# Nanobody mutations against a Digenea UPF0506 protein

The target is a UPF0506 domain-containing protein from Digenea: MQFTQTTSIFTALLMLLVVSNTERCGQLGEKCSRFYKDQLPCCWPNKCQQVDEYTGKCVTCIKTDEFCVDSSECCSKSCHLYLCT

The starting nanobody, numbered sequentially like the target: QVQLQESGGGLVQPGGSLRLSCAASGSTVRINRVGWYRQAPGKQREPVAISYINGIIAYAEPVKGRFTISRDNAQNKVYLQMNSLKPEDTAVYYCWLRDLRLRTSSWGQGTQVTVSS

Backbone model:
Amino acid sequence: MQFTQTTSIFTALLMLLVVSNTERCGQLGEKCSRFYKDQLPCCWPNKCQQVDEYTGKCVTCIKTDEFCVDSSECCSKSCHLYLCT
Amino acid sequence: QVQLQESGGGLVQPGGSLRLSCAASGSTVRINRVGWYRQAPGKQREPVAISYINGIIAYAEPVKGRFTISRDNAQNKVYLQMNSLKPEDTAVYYCWLRDLRLRTSSWGQGTQVTVSS
Repeated sequence: MQFTQTTSIFTALLMLLVVSNTERCGQLGEKCSRFYKDQLPCCWPNKCQQVDEYTGKCVTCIKTDEFCVDSSECCSKSCHLYLCT
Repeated sequence: QVQLQESGGGLVQPGGSLRLSCAASGSTVRINRVGWYRQAPGKQREPVAISYINGIIAYAEPVKGRFTISRDNAQNKVYLQMNSLKPEDTAVYYCWLRDLRLRTSSWGQGTQVTVSS
């Protein structure tokens, strides 16, 4: 009869670890910003796609004509003059 | 519907200057990302100068110090002052606007710049 109690303890512990880890980065679709250094980063491997110069959203890759600093961030794998091309 | 019309292109000698102008309608230059691209024969279209609304301006390395992008918010225009022109600057130059609210990009028809002796 100890079987169900052990399962509940493991399930509760796993939930706590998952919640603790995810609170330190932004999930896909959540707000982010590349211009405010105090903002939480997007959870790896997601990127912060700026909607404008003030706000952004976490995405899997940054679309063409959106702000970038590195080619690997772009869906196109090409970043020129801070724009995915 | 956004429309962009370039003007000011032409034929100039090396070392000369041209000022490109872009009149925008259907969108507001002051609150949007604007720029200039160019396409030389046999090459892909490339960004030359991009002006961001937060005051950041980025220039392609070959044009730094020679080209200057600017805005005229009152007339809703964008300019590209091109100085010390070289034959390798020969291209069709396109005005570009990114409407940040609509998340759409618009292009002008292009204006030819030819730098030749």

All structures and effects described here are computed predictions of the interface, not measurements.

## CDR3 beside target D65

Problem: In the starting nanobody, our first template, S105 hydrogen-bonds to target D65. What does S105G do?

Solution: The predicted effect is negative, and the variant cannot be placed reliably on the target. Glycine has no hydroxyl to offer the aspartate and loosens the backbone, either of which could matter.

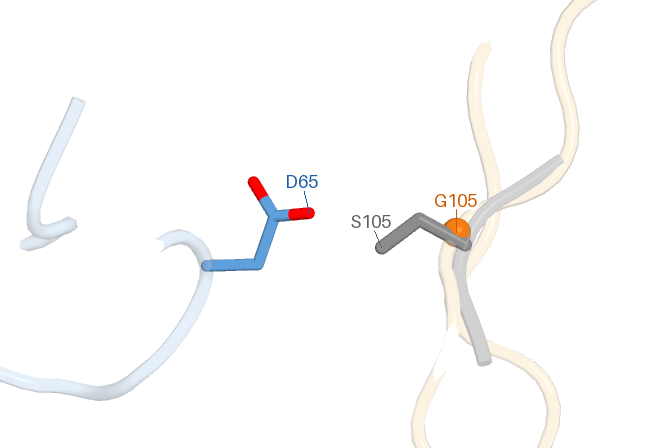
S105G near target D65, overlaid on the template's pose, with the old side chain gray, the new one orange and target residues blue. The close-ups each come from a single predicted structure, whose polar contacts are dashed; a bond that most other predictions lack is treated as absent in the text.

Problem: Binder W96 rests against target D65 and L83. Can W96Y fill that role?

Solution: This mutation has a negative predicted effect and leaves the binding pose uncertain. Tyrosine's smaller ring probably cannot cover the same surface as tryptophan's.

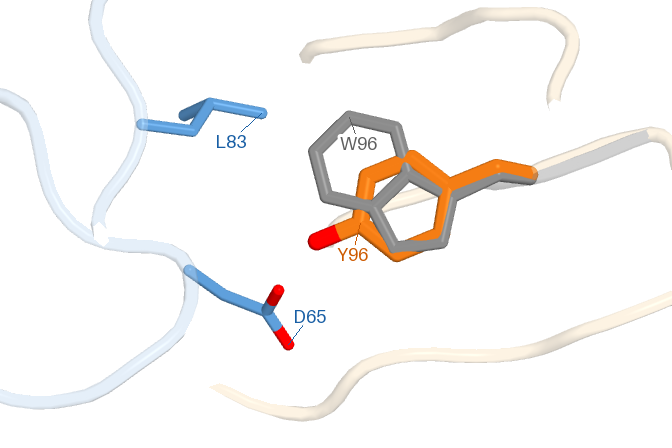
W96Y overlaid on the template's pose, with target D65 and L83.

## CDR2 and its surroundings

Problem: Binder Y52 contacts target E53, F67, Y82 and L83 and hydrogen-bonds to the backbone of L81 and Y82. Binder I53 touches target E53 and Y54, and binder R103 touches V51. How does Y52I/I53N/R103H fare?

Solution: The predicted effect is neutral, so the template stays. I52 keeps target F67, Y82 and L83 without the hydrogen bonds, N53 keeps E53, and H103 only grazes Q49 and E66. The salt bridge to target E53 passes from binder R33 to R30, while binder R33 and I56 gain F67. Gains and losses may cancel.

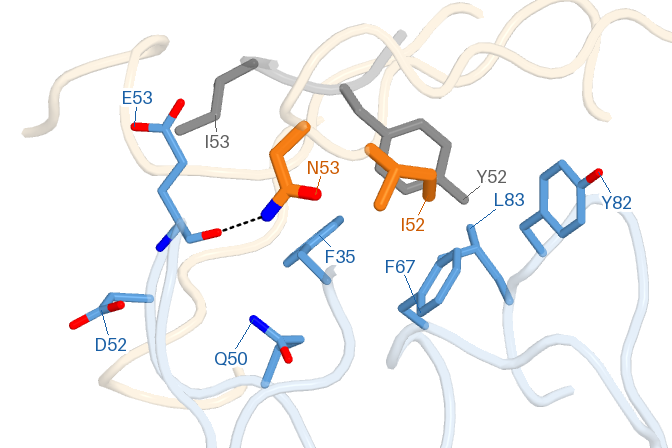
Y52I and I53N near target E53, F67, Y82 and L83.

Problem: Binder A58 lies against target L81 and Y82. What happens with A58L?

Solution: The effect is predicted to be negative, with no dependable pose. Alanine already reaches these residues, so leucine likely crowds them.

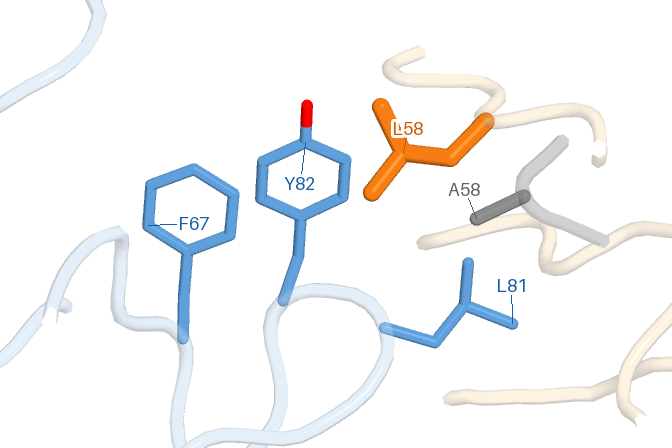
A58L with target F67, L81 and Y82.

Problem: Binder I31, in CDR1, has no lasting target contact. Binder Y52 meets target E53, F67 and L81 to L83, and binder I53 meets E53 and Y54. What about I31S/Y52I/I53N?

Solution: Here the predicted effect is positive, and the variant becomes the template. Neither S31 nor N53 holds a steady contact. I52 sits against target F67, Y82 and L83, and binder I56 gains F67 and Y82, while binder R33 and N54 lose E53 and A60 loses L81. A smaller residue at 52 may let CDR2 settle onto this hydrophobic patch, but no single mutation can take the credit.

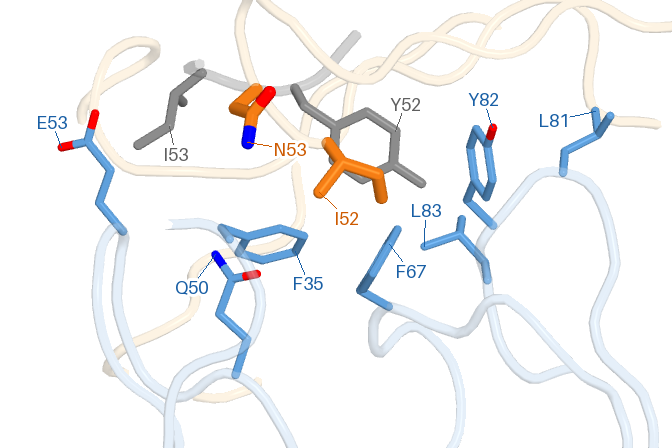
Y52I and I53N with target E53, F67, L81, Y82 and L83.

Problem: Binder R30 brushes target E53, binder Y59 brushes L81, and binder S105 hydrogen-bonds to D65. What follows from R30Y/Y59R/S105Y?

Solution: A strongly negative effect is predicted, and no trustworthy pose emerges. Replacing the small hydrogen-bonding serine with a bulky ring is a plausible cause, though the other mutations may contribute.

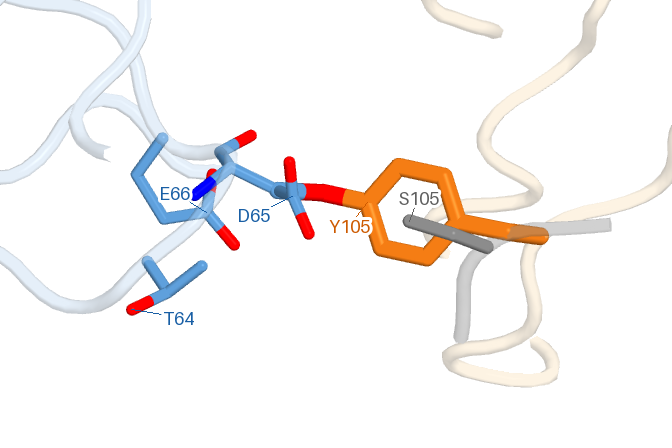
S105Y beside target T64, D65 and E66.

Problem: Binder Y59 makes only glancing contact with target L81. What does Y59R do alone?

Solution: Its predicted effect is negative, again without a reliable pose. So faint a contact does not explain this; the tyrosine may instead support the nanobody's own structure around CDR2.

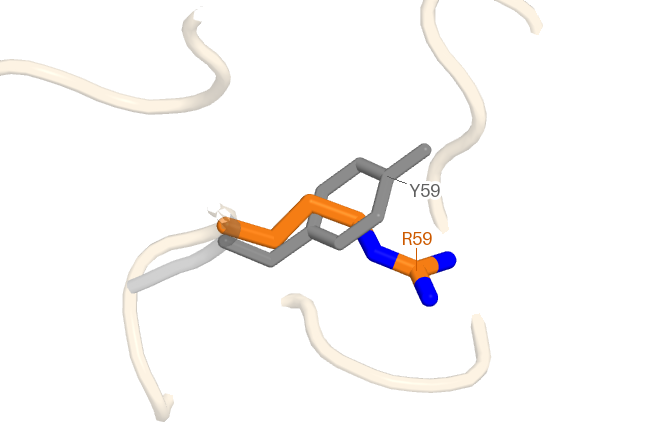
Y59R, with no target residue close enough to be drawn.

## CDR1 and the neighboring loops

Problem: In the template, binder R33 contacts target E66 and F67 and forms a salt bridge with E66. How does R33F compare?

Solution: The predicted effect is strongly positive, making this the new template. F33 loses the salt bridge but lies against target Q50, E66 and F67. An uncharged side chain probably suits the spot beside F67 better than arginine, whose charge is costly to shield from water.

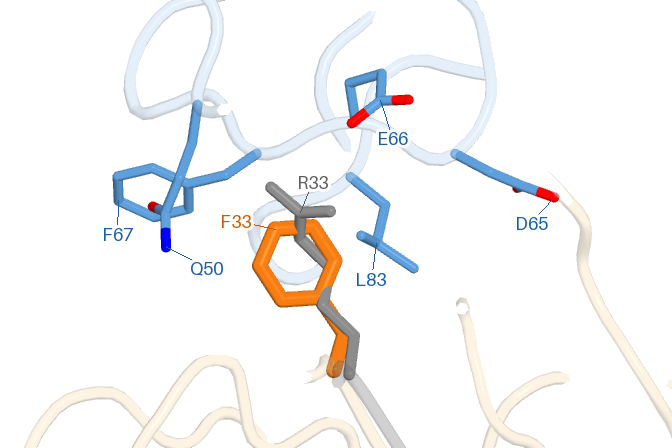
R33F among target Q50, D65, E66, F67 and L83.

Problem: Binder N53 just reaches target F35. What comes of N53L?

Solution: The predicted effect is negligible, and the template keeps asparagine. L53 does contact target F35 and E53, but extra contact at what is probably the interface's edge seems to add little.

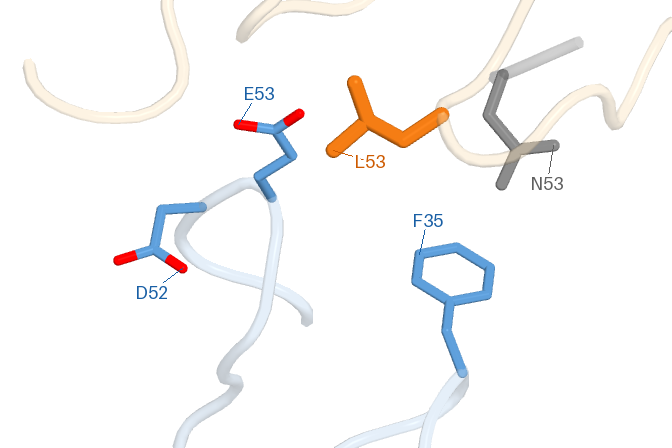
N53L near target F35, D52 and E53.

Problem: Binder I56 contacts target F35, F67 and Y82, and binder L100 contacts Q50 and D52. Binder R103 hydrogen-bonds to the backbone of target Q50 and forms a salt bridge with E66. What does I56L/L100R/R103Y do?

Solution: Together they have a large negative predicted effect. L56 keeps the same partners, R100 only skims target Q50 and V51, and Y103 touches E66 without arginine's polar bonds. Lost packing at 100 may be responsible, but the mutations cannot be separated.

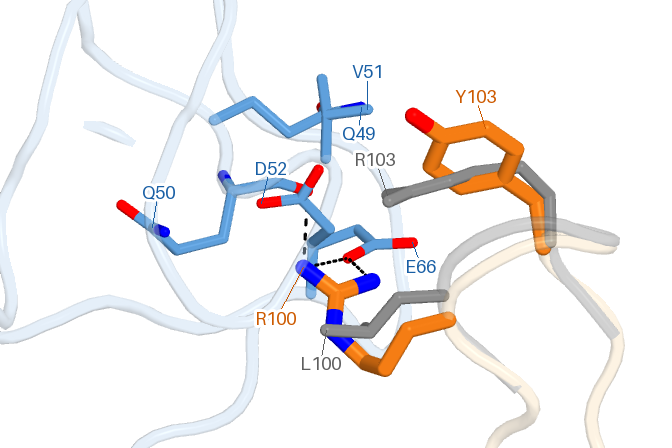
L100R and R103Y with target Q50, V51, D52 and E66.

Problem: Binder F33 lies against target Q50, E66 and F67. How does F33H perform?

Solution: The prediction shows essentially no effect, so F33 stays. H33 only lightly touches target Q50, D65, F67 and L83. Binder I52 gains L83 and binder N53 hydrogen-bonds to Q50, while binder I56 loses F35 and L100 loses D52. Histidine is usually uncharged, which may be enough here.

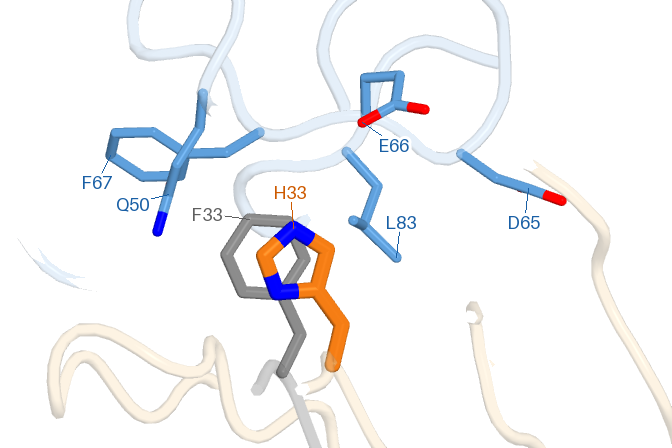
F33H among target Q50, D65, E66, F67 and L83.

Problem: Binder R30 grazes target E53, binder I52 contacts F67 and Y82, and binder I56 contacts F35, F67 and Y82. What results from R30I/I52F/I56R?

Solution: The predicted effect is strongly negative. I30 makes no steady contact, F52 adds target L83, and R56 loses F35 but hydrogen-bonds to Y82. Added bulk and charge against the aromatic patch may outweigh the new contacts, though the cause is not isolated.

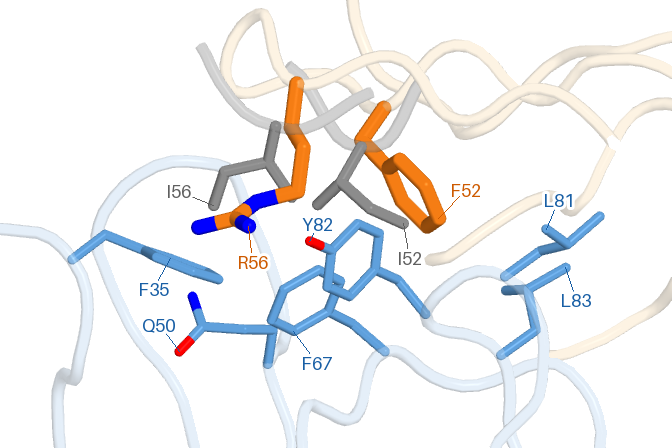
I52F and I56R with target F35, F67, Y82 and L83.

## The acidic loop and the hydrophobic patch

Problem: Binder R98, in CDR3, leans on target D65 and forms a salt bridge with E66. What is the effect of R98N?

Solution: It is predicted to be strongly negative. N98 hydrogen-bonds to the backbone of target D65, but the salt bridge is gone. Asparagine likely lacks both the reach and the charge to complement this acidic pair.

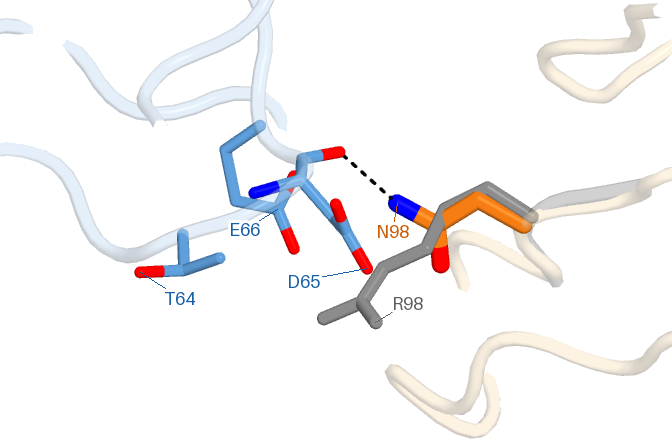
R98N beside target T64, D65 and E66.

Problem: Binder S31 brushes target E53, binder I56 contacts F35, F67 and Y82, and binder R98 engages D65 and E66. How does S31E/I56L/R98S fare?

Solution: This variant has a strongly negative predicted effect and no well-defined pose. Losing R98 could suffice, given the previous result, and E31 may also repel target E53.

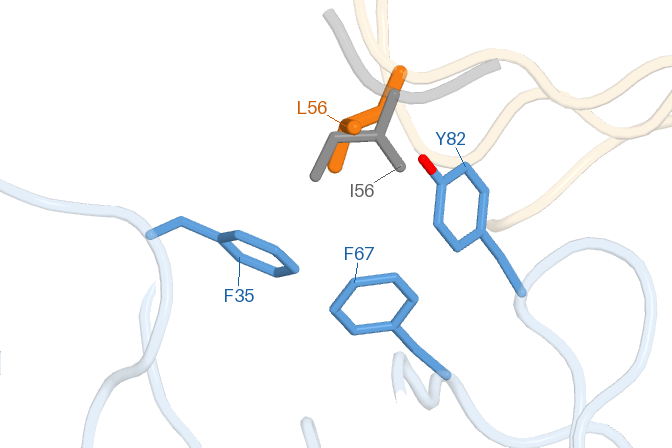
I56L overlaid on the template's pose, with target F35, F67 and Y82.

Problem: Binder I50, in CDR2, touches target L81 and L83. What does I50M change?

Solution: The predicted effect is negative. M50 keeps target L83 but loses L81, suggesting that branched isoleucine fits these leucines better than flexible methionine.

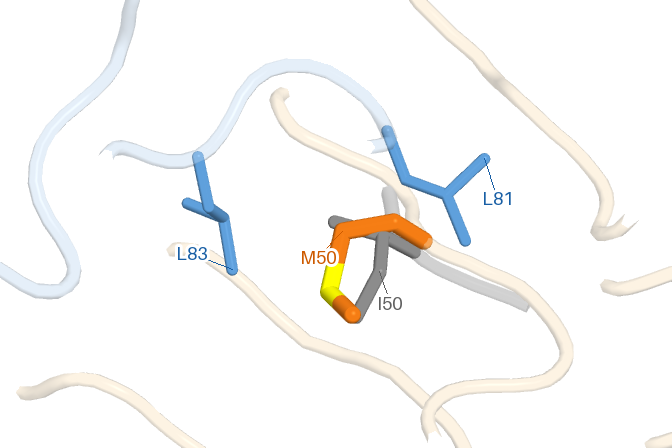
I50M with target L81 and L83.

Problem: Binder R103 hydrogen-bonds to the backbone of target Q50 and pairs with the charge of E66. What happens with R103Q?

Solution: A positive effect is predicted, and the variant takes over as the template. Q103 gives up both bonds and only brushes target Q49, K63 and E66, so the contacts do not explain the gain. Removing a positive charge near target K63 may help, and binder R98 still pairs with E66.

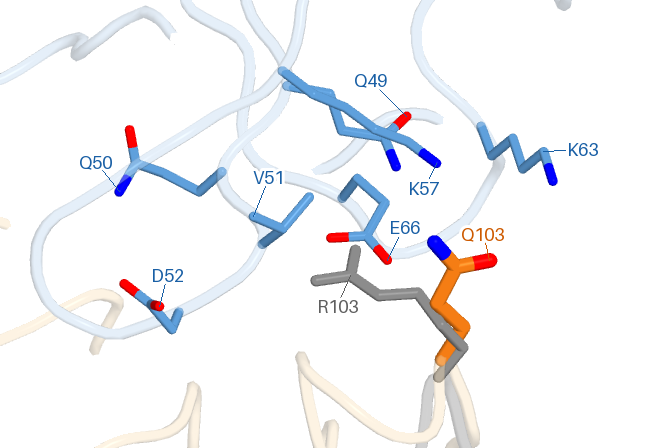
R103Q near target Q49, Q50, K63 and E66.

Problem: Binder I56 contacts target F35, F67 and Y82, binder L100 contacts V51 and D52, and binder S105 hydrogen-bonds to D65. What does I56E/L100F/S105R bring?

Solution: The predicted effect is strongly negative, with no credible pose. Glutamate is a poor match for an aromatic patch, and the larger residues at 100 and 105 may not fit; any of these could be responsible.

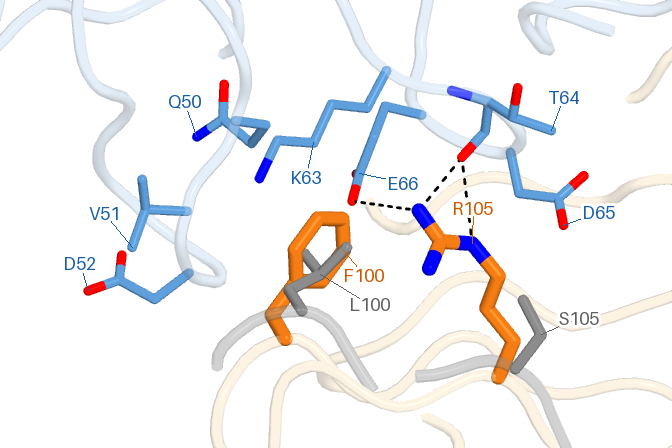
L100F and S105R with target V51, D52, D65 and E66.

Problem: Binder T28 and T104 have no lasting target contacts, while binder I52 lies against target F67 and Y82. How does T28I/I52Y/T104E compare?

Solution: The combination has a large negative predicted effect. I28 and E104 make no steady contacts. Y52 regains target L83 and its hydrogen bonds to the backbone of L81 and Y82. Binder F33, N53 and N54 gain contacts too, but binder I50 loses target L83 and I56 loses F35. The ring may displace its neighbors, or E104 may be unwelcome near the acidic loop.

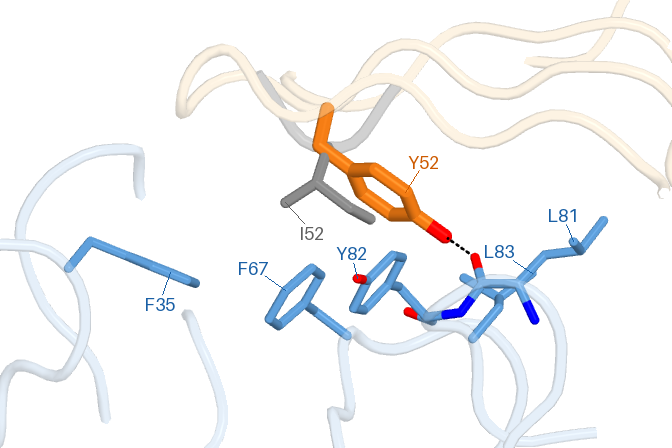
I52Y with target F35, F67, L81, Y82 and L83.

Problem: Binder F33 now contacts target E66 and F67. What does F33I do?

Solution: The predicted effect is neutral, and the template is unchanged. I33 touches target Q50, E66 and L83. Binder I52 gains F35 and a backbone hydrogen bond to target Q50, and binder N53 bonds to the backbone of target E53. An aromatic ring seems unnecessary at 33.

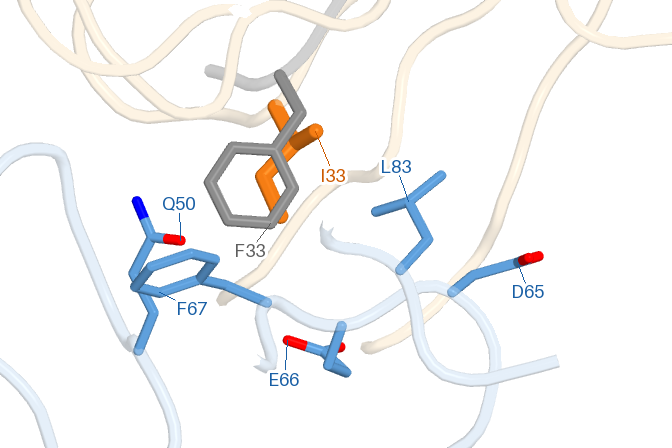
F33I among target Q50, D65, E66, F67 and L83.

## What this target wants from a binder

The best design carries I31S/R33F/Y52I/I53N/R103Q, with a confidently modelled interface and a strongly positive predicted effect relative to the start: QVQLQESGGGLVQPGGSLRLSCAASGSTVRSNFVGWYRQAPGKQREPVAISINNGIIAYAEPVKGRFTISRDNAQNKVYLQMNSLKPEDTAVYYCWLRDLRLQTSSWGQGTQVTVSS

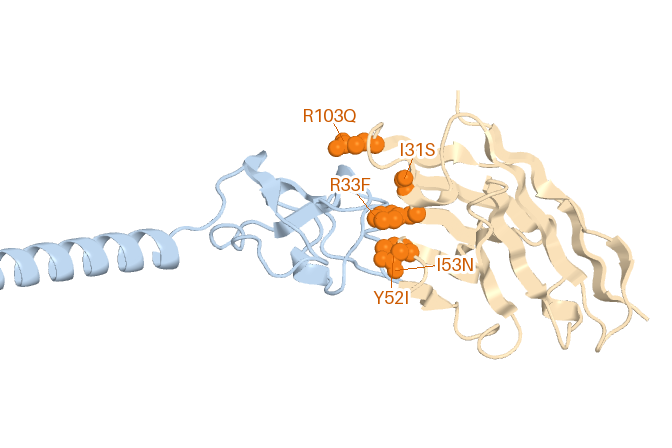
The final complex, with the target pale blue, the binder pale orange and side chains that differ from the start as orange spheres.

Against the target's hydrophobic patch of F35, F67, L81, Y82 and L83, the predictions favor compact nonpolar side chains: binder I50, I52, I56 and A58, with framework P47 alongside. The evidence is direct at 50 and 58, while 52 and 56 changed only in combinations.

At target D65 and E66, they favor binder W96 for broad packing, R98 for a salt bridge and S105 for a hydrogen bond. Binder L100 covers target V51 and D52, though it was never mutated alone.

Charge is not favored everywhere near that acidic loop. At binder position 33, phenylalanine does much better than arginine, with histidine and isoleucine comparable to it, and at 103 glutamine beats arginine. Position 53 accepts asparagine or leucine.

The predictions argue against enlarging A58, swapping I50 for methionine, shrinking W96, putting arginine at 59, or replacing R98 or S105. More tentatively, they disfavor rings at 52 and charges at 56.